Target, a DUF433 domain-containing protein from a Hyphomicrobiales bacterium: MRLKKPGRPAALPQIVSNPGVMGGMWVLQGTRVPADTVLAEVQAGTSEAEIHRSYPSLPPRSVEACLLWESLGRP

Starting binder, an antibody Fv: VH: EVKLQQSGAELVKPGASVKLSCTASGFTSTNAFMHWVKQRPGQGLEWIGRIFVRDSNTKYDPKFQGKATITVDMYSNIAYLRLTSLTSEDTAVYYCGRQELNSADILWGAGTTVTVSS VL: DIELTQSPSSVPVTLGESVSISCRSSTSLSALFGLVVLYWFLQRPGQSPQLLIYYVSDLLSGVSDRFSGSGSGTDFTLRISRVEAGDFGVYYCLQLENGIFTFGSGTKLEIK

A model of the two together, with the target as the first chain:
């Protein structure tokens, strides 16, 4: 018998678009780092650790958030 | 508590149209996709399409182009699936699924049965 | 235009046995940016689908570690160790790419 099921996975950082931030580009919420910038680093072979060193404002799991965002077809 | 409530079963005649609804409650964000999936009796799952709640952007499987229309009211958080020109091939259970933009998880409704009978 | 073909289509299994279910893509699934969004779902009789595994191999929180996923390219596998009564139903792989879902053909796990 199970006492309590664990909850669903913790939410990833949000990717948002606001007209006053980077001209409406999709950025990691709370930063000025575009999701496309993170994806370009991944495509270039940059490690997640190196990406976080280059863009220290990125919340944890920002690379995963951007990868999923790309897979969802870029709203 | 988060949940998806789907509308009740439908018994409809060939040639008619039907509009199914899927109400998302307990969610605070419009940054989500609502998906629709078809399952004929004894058969597998088929993706119909999806809509982004915030801007109503849609994508469909080509075989449902012209058959299905997905809409959403982002203020009430209700997604709809309209099926037209119904035939016996449309007899199925229709599931809605919600996927938040920031989550790999997918939450599914309990399904709505549509029966097309002459 | 990806097709996901599962094999076997049905497998009878005795409680406590281990089983593997295959999902094969008609084309190599893109590891776009190093991520393949390949899910595994269980649909028990009369129920909606239940997510087990995402990103090929990552267990959803609360899913038993008796489930494991693996694979790349065109070939993906779901393994279930020590099958329990709650594991019976139909298993689907599902691929998400460019906003499009593609369901596998399904594998029915049934009691032997």
């Amino acid at each position: 018998m199970r006492l309590k099921k664990p909850g669903r996975p913790a939410a990833l950082p949000q990717i948002v678009s606001n007209p006053g931030v980077m001209g409406g580009m999709w950025v990691l919420q709370g930063t000025r780092v575009p999701a496309d910038t993170v994806l370009a680093e991944v495509q270039a072979g940059t490690s997640e650790a190196e990406i976080h060193r280059s863009y220290p404002s990125l919340p944890p799991r920002s690379v995963e958030a951007c990868l999923l965002w790309e897979s969802l077809g870029r709203p | 508590e988060v949940k998806l409530q789907q509308s009740g079963a439908e018994l409809v005649k060939p040639g008619a149209s039907v509009k199914l609804s899927c109400t998302a409650s307990g969610f605070t964000s419009t940054n989500a996709f609502m998906h629709w999936v078809k399952q004929r009796p004894g058969q597998g799952l088929e993706w119909i399409g999806r809509i982004f709640v915030r801007d109503s952007n849609t994508k469909y499987d080509p075989k449902f182009q012209g058959k299905a229309t997905i809409t959403v009211d982002m203020y009430s958080n209700i997604a709809y699936l309209r099926l037209t020109s119904l035939t016996s091939e449309d007899t199925a259970v229709y599931y809605c699924g919600r996927q938040e933009l920031n989550s790999a998880d997918i939450l599914w409704g309990a399904g709505t049965t549509v029966t097309v009978s002459s | 235009d990806i097709e996901l073909t599962q094999s076997p289509s049905s497998v009878p299994v005795t409680l406590g046995e281990s089983v593997s279910i295959s999902c094969r893509s008609s084309t190599s699934l893109s590891a776009l940016f190093g991520l393949v969004v390949l899910y595994w779902f269980l649909q028990r009789p009369g129920q909606s689908p239940q997510l087990l595994i995402y990103y090929v191999s990552d267990l959803l929180s609360g899913v038993s570690d008796r489930f494991s996923g693996s694979g790349s390219g065109t070939d993906f596998t779901l393994r279930i160790s020590r099958v329990e009564a709650g594991d019976f139903g139909v298993y689907y792989c599902l691929q998400l790419e460019n906003g499009i879902f593609t369901f596998g053909s399904g594998t029915k796990l049934e009691i032997k």

Numbering is sequential along each chain, and residues without a heavy-chain or light-chain label are the target's. The site is largely hydrophobic. Heavy-chain L101 lies against W26, W69 and P75, heavy-chain F33 meets L72 and P75, and light-chain F33 and L35 cover the helical L67. Backbone hydrogen bonds join heavy-chain N102 to L12, and light-chain N98 and G99 to S71. All structures and binding effects described here are computed, not measured.

In round 1, the variant with heavy-chain N102→I and S103→D is predicted to bind less tightly than the running best, here the starting design. Isoleucine reaches I15, A65 and W69 and bonds through its backbone to Q14, but gives up the hydrogen bonds to L12. Aspartate places a charge beside the nonpolar L68. Either swap could be responsible.

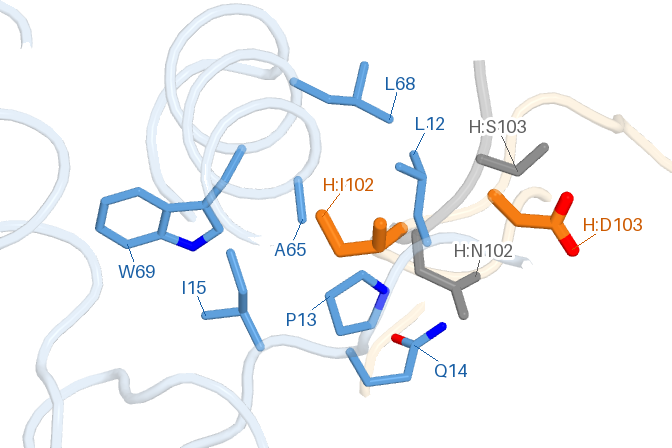
Heavy-chain N102→I and S103→D near L12, Q14 and L68, with old side chains gray, new ones orange and target residues blue. In every panel, a dashed line is a polar contact in that particular model; some don't hold up in repeat predictions, and the text doesn't count them.

In round 2, heavy-chain D105→S with light-chain L32→I leaves a weaker predicted binder. Isoleucine sits more closely against L67, while the heavy-chain position has no lasting contact before or after. Light-chain Y55 parts from E64, which may outweigh the added packing.

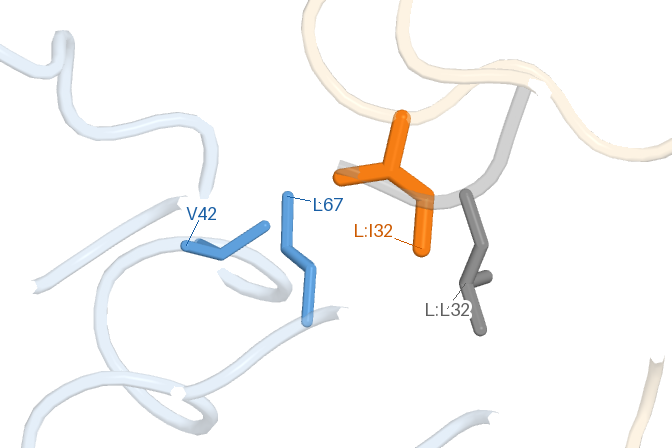
Light-chain L32→I near V42 and L67, with the old binder laid onto the new pose.

In round 3, the heavy-chain N102→T and D105→E variant is computed to perform worse than the running best. Threonine bonds to the P13 backbone and touches I15, seemingly a poor exchange for asparagine's hold on L12 and Q14. Glutamate only grazes A10.

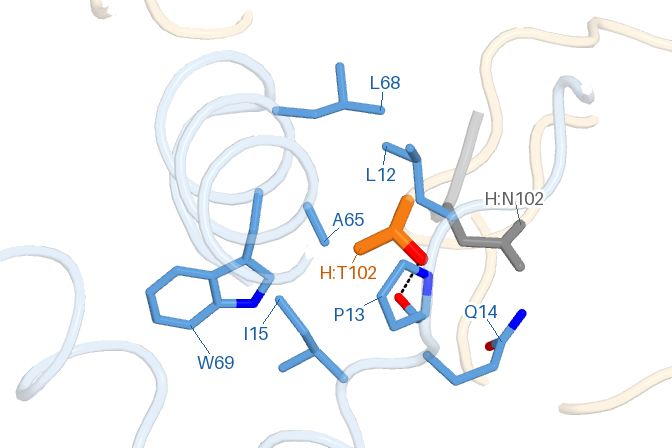
Heavy-chain N102→T near L12, P13, Q14 and I15.

For round 4, heavy-chain R54→K with light-chain L96→I and G99→Y, the predicted verdict is unfavorable. Lysine bonds to the S17 backbone, but isoleucine withdraws from S71 and L72. Tyrosine rests on G73 and R74 without glycine's bond to S71. The binder shifts and heavy-chain F33 leaves L72 and P75, so the new contacts may come at the expense of better ones.

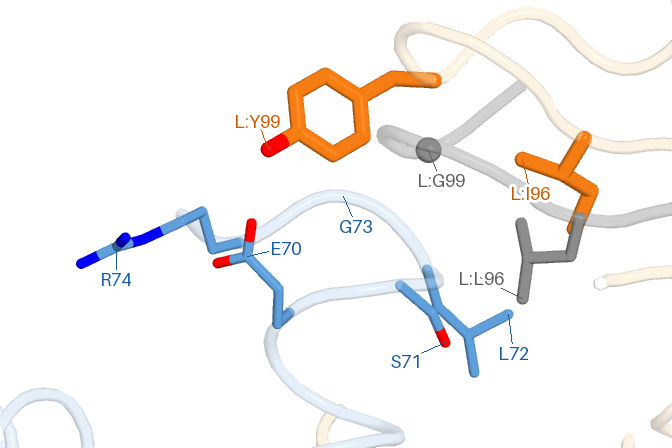
Light-chain G99→Y and L96→I near S71, L72, G73 and R74.

In round 5, the binder bearing heavy-chain S103→T and light-chain L96→P is expected to engage the target less tightly than the running best does. Threonine makes only glancing contact, and proline keeps L72 but not S71. Light-chain Y54 gains a hydrogen bond to R8, apparently too little to offset heavy-chain N102 losing its bonds to L12.

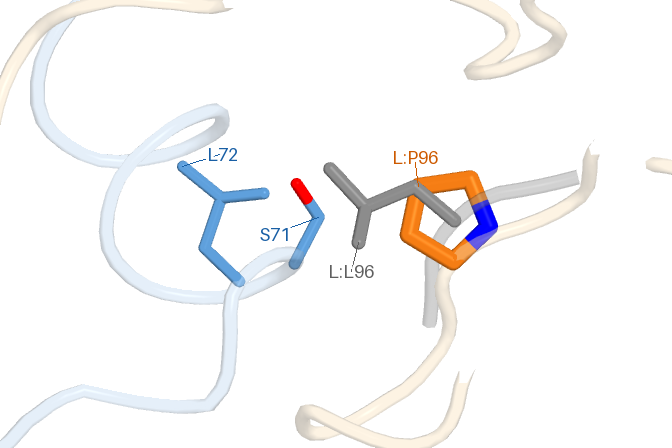
Light-chain L96→P beside S71 and L72.

In round 6, heavy-chain N102→Y with light-chain V37→Y and G99→L greatly weakens predicted binding. The variant cannot be placed reliably on the target, so its contacts are unknown. Every swap adds bulk, and crowding where the backbones met at L12 and S71 is a plausible cause.

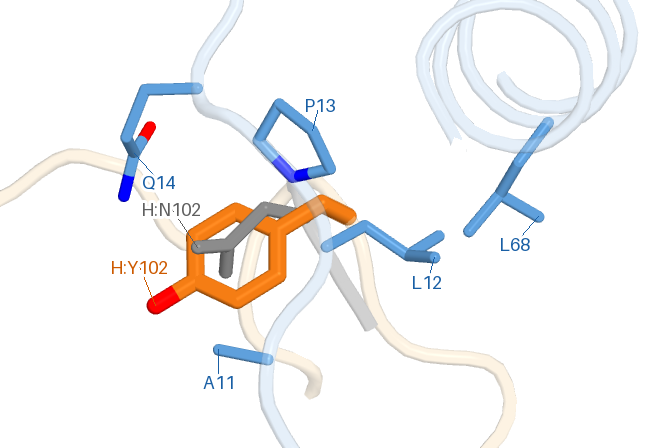
Heavy-chain N102→Y near L12 and Q14, with the variant laid onto the earlier design's pose.

In round 7, the complex with the heavy-chain F33→Y variant is modelled as less tight than that of the running best. The ring keeps L72 but loses P75, and new light-chain contacts with R8, R61 and L72 do not compensate. The added hydroxyl probably suits this nonpolar patch poorly.

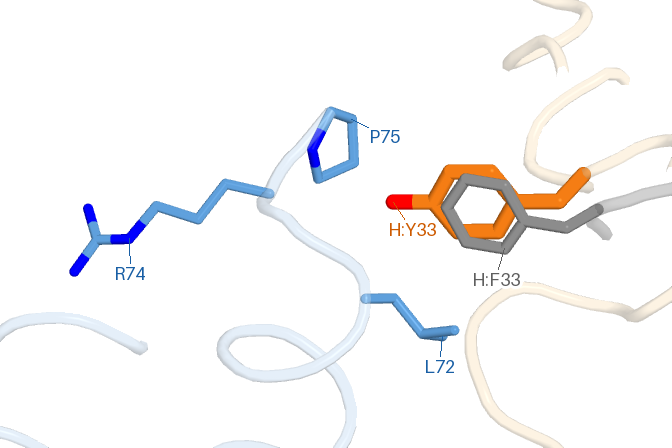
Heavy-chain F33→Y near L72, R74 and P75.

In round 8, heavy-chain L101→F leaves a much weaker predicted binder. Leucine nestles among W26, W69 and P75, whereas phenylalanine yields no trustworthy placement. Both are hydrophobic, which suggests that the pocket selects by size and shape and cannot take a rigid ring.

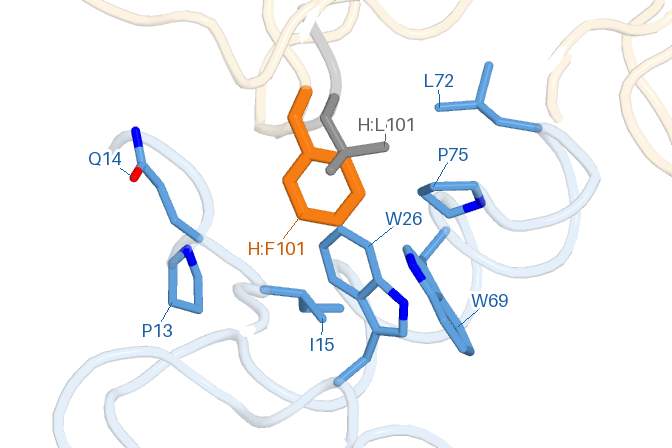
Heavy-chain L101→F with W26, W69, L72 and P75.

In round 9, the variant with heavy-chain N102→M and light-chain S61→Y and N98→Q is predicted to perform about on par with the running best, and is not kept. In a shifted pose, methionine trades the L12 bonds for packing on I15, A65, L68 and W69. Tyrosine leans on R8, and glutamine lacks the bond to S71. Added packing may balance the lost hydrogen bonds.

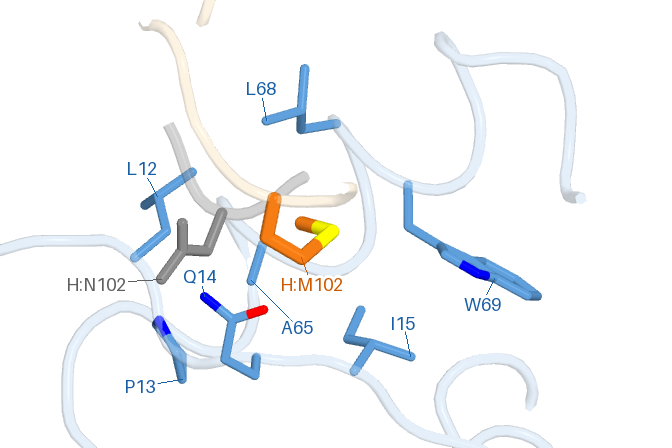
Heavy-chain N102→M near Q14, I15, A65, L68 and W69.

For round 10, light-chain L32→K, the predicted verdict is favorable, and this variant replaces the starting design as the running best. Leucine merely brushes L67 and lysine merely brushes Q43, so the contacts do not explain the gain. A flexible, charged side chain may simply suit the rim of the interface better than a hydrophobic one.

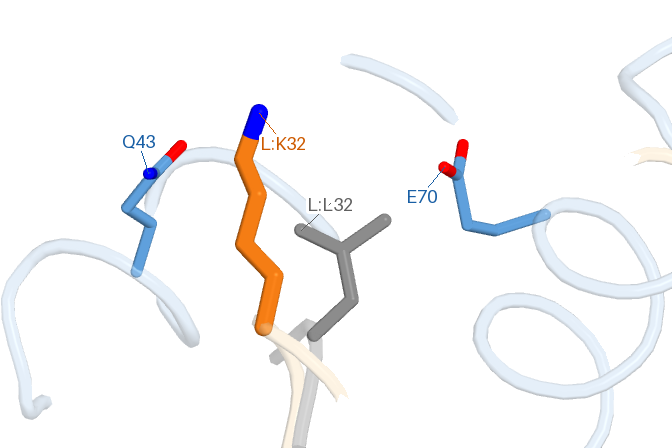
Light-chain L32→K near Q43 and E70.

In round 11, the binder bearing light-chain A31→S is expected to engage the target about as tightly as the running best does. Neither residue makes lasting contact, consistent with the lack of effect. Alanine stays.

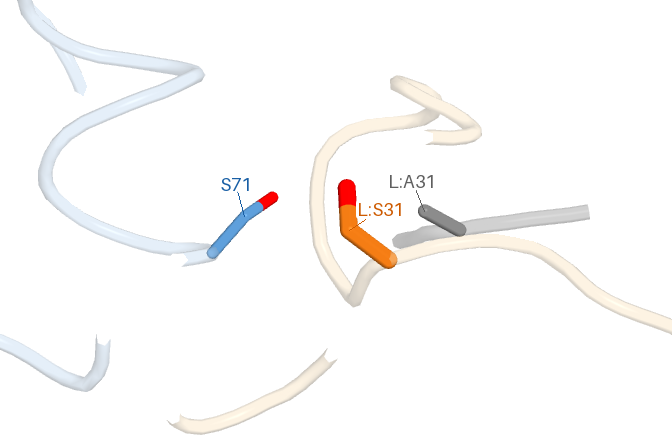
Light-chain A31→S, shown with S71.

In round 12, heavy-chain A104→M with light-chain N98→Q and G99→T weakens predicted binding. Methionine packs against E64 and L68, where alanine only skims the latter, but the binder shifts and both light-chain positions lose their backbone bonds to S71. A new bond from light-chain Y55 to S71 does not appear to replace them.

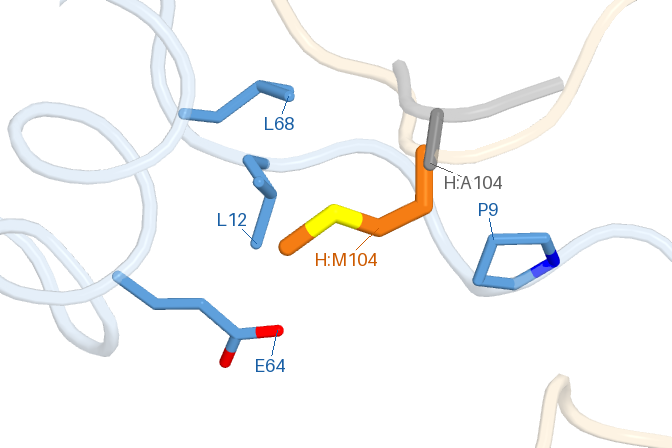
Heavy-chain A104→M near E64 and L68.

In round 13, the heavy-chain A104→G variant is predicted to form a looser complex than the running best. A faint contact with L68 becomes a faint one with L72, and the pose moves. Heavy-chain F33 slides from L72 and P75 to G73, and heavy-chain N102 loses its backbone pairing with L12. Alanine may help by restraining a loop that glycine leaves too flexible.

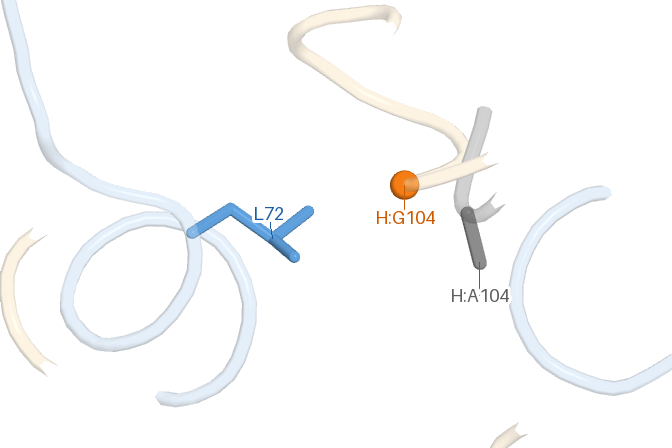
Heavy-chain A104→G near L72, with the old binder laid onto the new pose.

In round 14, light-chain N98→Y and G99→M leave a far weaker predicted binder. Both backbone bonds to S71 disappear, tyrosine finds no stable partner, and methionine settles on G73. Glycine may permit a close approach or backbone turn that larger residues cannot, although the two swaps are not separated.

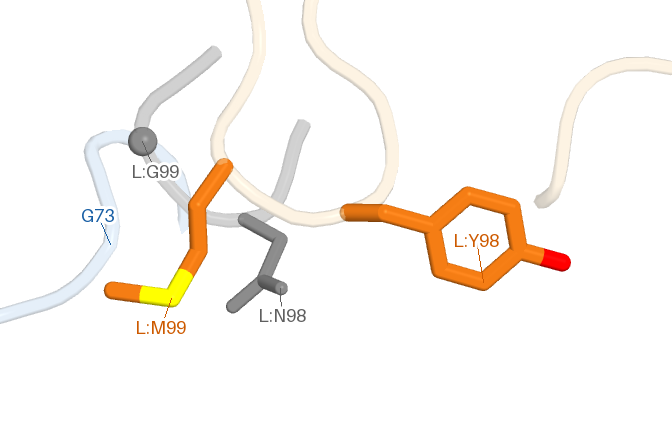
Light-chain G99→M and N98→Y near G73, with the old binder laid onto the new pose.

In round 15, heavy-chain Q99→T with light-chain F33→H and L35→F strengthens predicted binding, and all are carried forward. Threonine retains the contact with L72. Histidine keeps V42 and L67 while releasing L39, Q43 and E70, and the new phenylalanine extends from L67 onto L68, which heavy-chain A104 now also packs against. Better burial of these helical leucines may explain the gain, but no single swap can be credited.

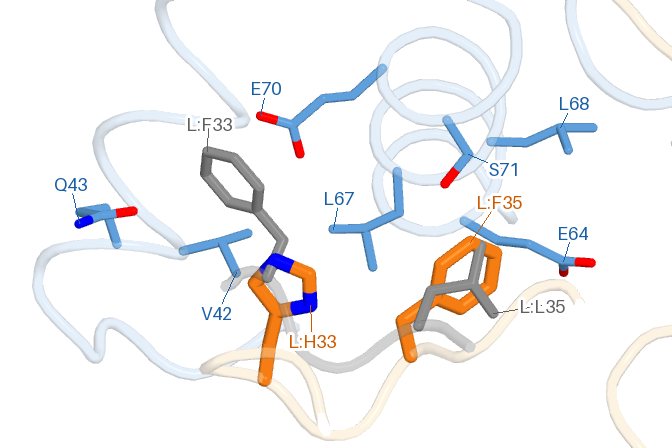
Light-chain F33→H and L35→F near V42, L67 and L68.

In round 16, the heavy-chain R54→S and S103→Y variant is computed to perform better than the running best, and replaces it. Removing arginine gives up a hydrogen bond to the S17 backbone. Tyrosine lies against R8 and A11, where the old serine had only marginal contacts, and heavy-chain E100 forms a salt bridge with R8. Offering that arginine both an aromatic ring and an opposite charge is a likely source of the gain.

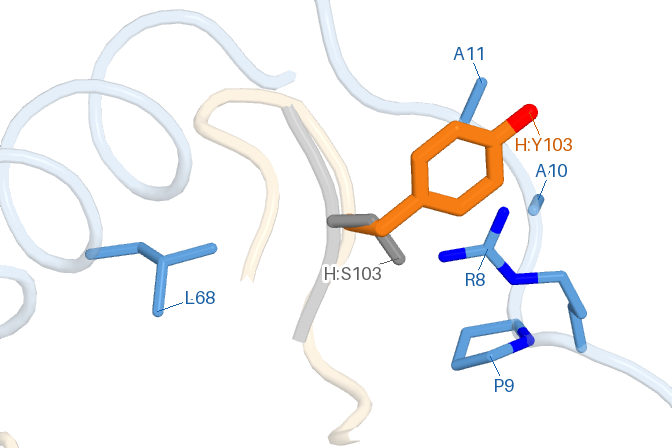
Heavy-chain S103→Y near R8, P9 and A11.

The best design overall carries heavy-chain R54→S, Q99→T and S103→Y and light-chain L32→K, F33→H and L35→F. It is predicted to bind far better than the starting design, with a confidently modelled interface.

Final sequence: VH: EVKLQQSGAELVKPGASVKLSCTASGFTSTNAFMHWVKQRPGQGLEWIGRIFVSDSNTKYDPKFQGKATITVDMYSNIAYLRLTSLTSEDTAVYYCGRTELNYADILWGAGTTVTVSS VL: DIELTQSPSSVPVTLGESVSISCRSSTSLSAKHGFVVLYWFLQRPGQSPQLLIYYVSDLLSGVSDRFSGSGSGTDFTLRISRVEAGDFGVYYCLQLENGIFTFGSGTKLEIK

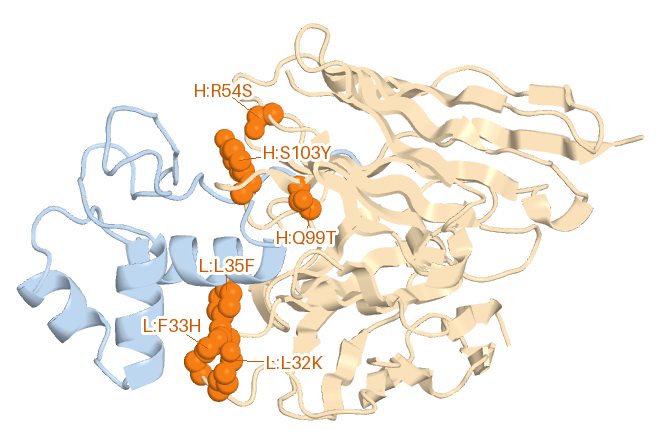
The final complex, with the target pale blue, the binder pale orange and side chains that differ from the start as orange spheres.

The predictions favor a closely fitted hydrophobic center, with leucine at heavy-chain 101 and phenylalanine at heavy-chain 33 and 52 over the surface formed by W26, W69, L72 and P75. They also favor backbone pairing with S71 through light-chain N98 and G99, and with L12 through heavy-chain N102, although one combination that exchanges some of these bonds for packing breaks even.

Around this center, the favored residues are lysine at light-chain 32, the only gain isolated to one swap, and histidine and phenylalanine at light-chain 33 and 35 over V42, L67 and L68, together with threonine at heavy-chain 99. The target's N-terminal stretch appears to reward aromatic and acidic partners. In the final model, heavy-chain Y103, E100 and D105 surround R8, while the light-chain framework cradles L3.

The predictions argue against phenylalanine at heavy-chain 101, tyrosine at heavy-chain 33 and glycine at heavy-chain 104, each unfavorable alone. Every variant that replaces light-chain G99, light-chain L96 or heavy-chain D105 also fares worse, though always in the company of other swaps.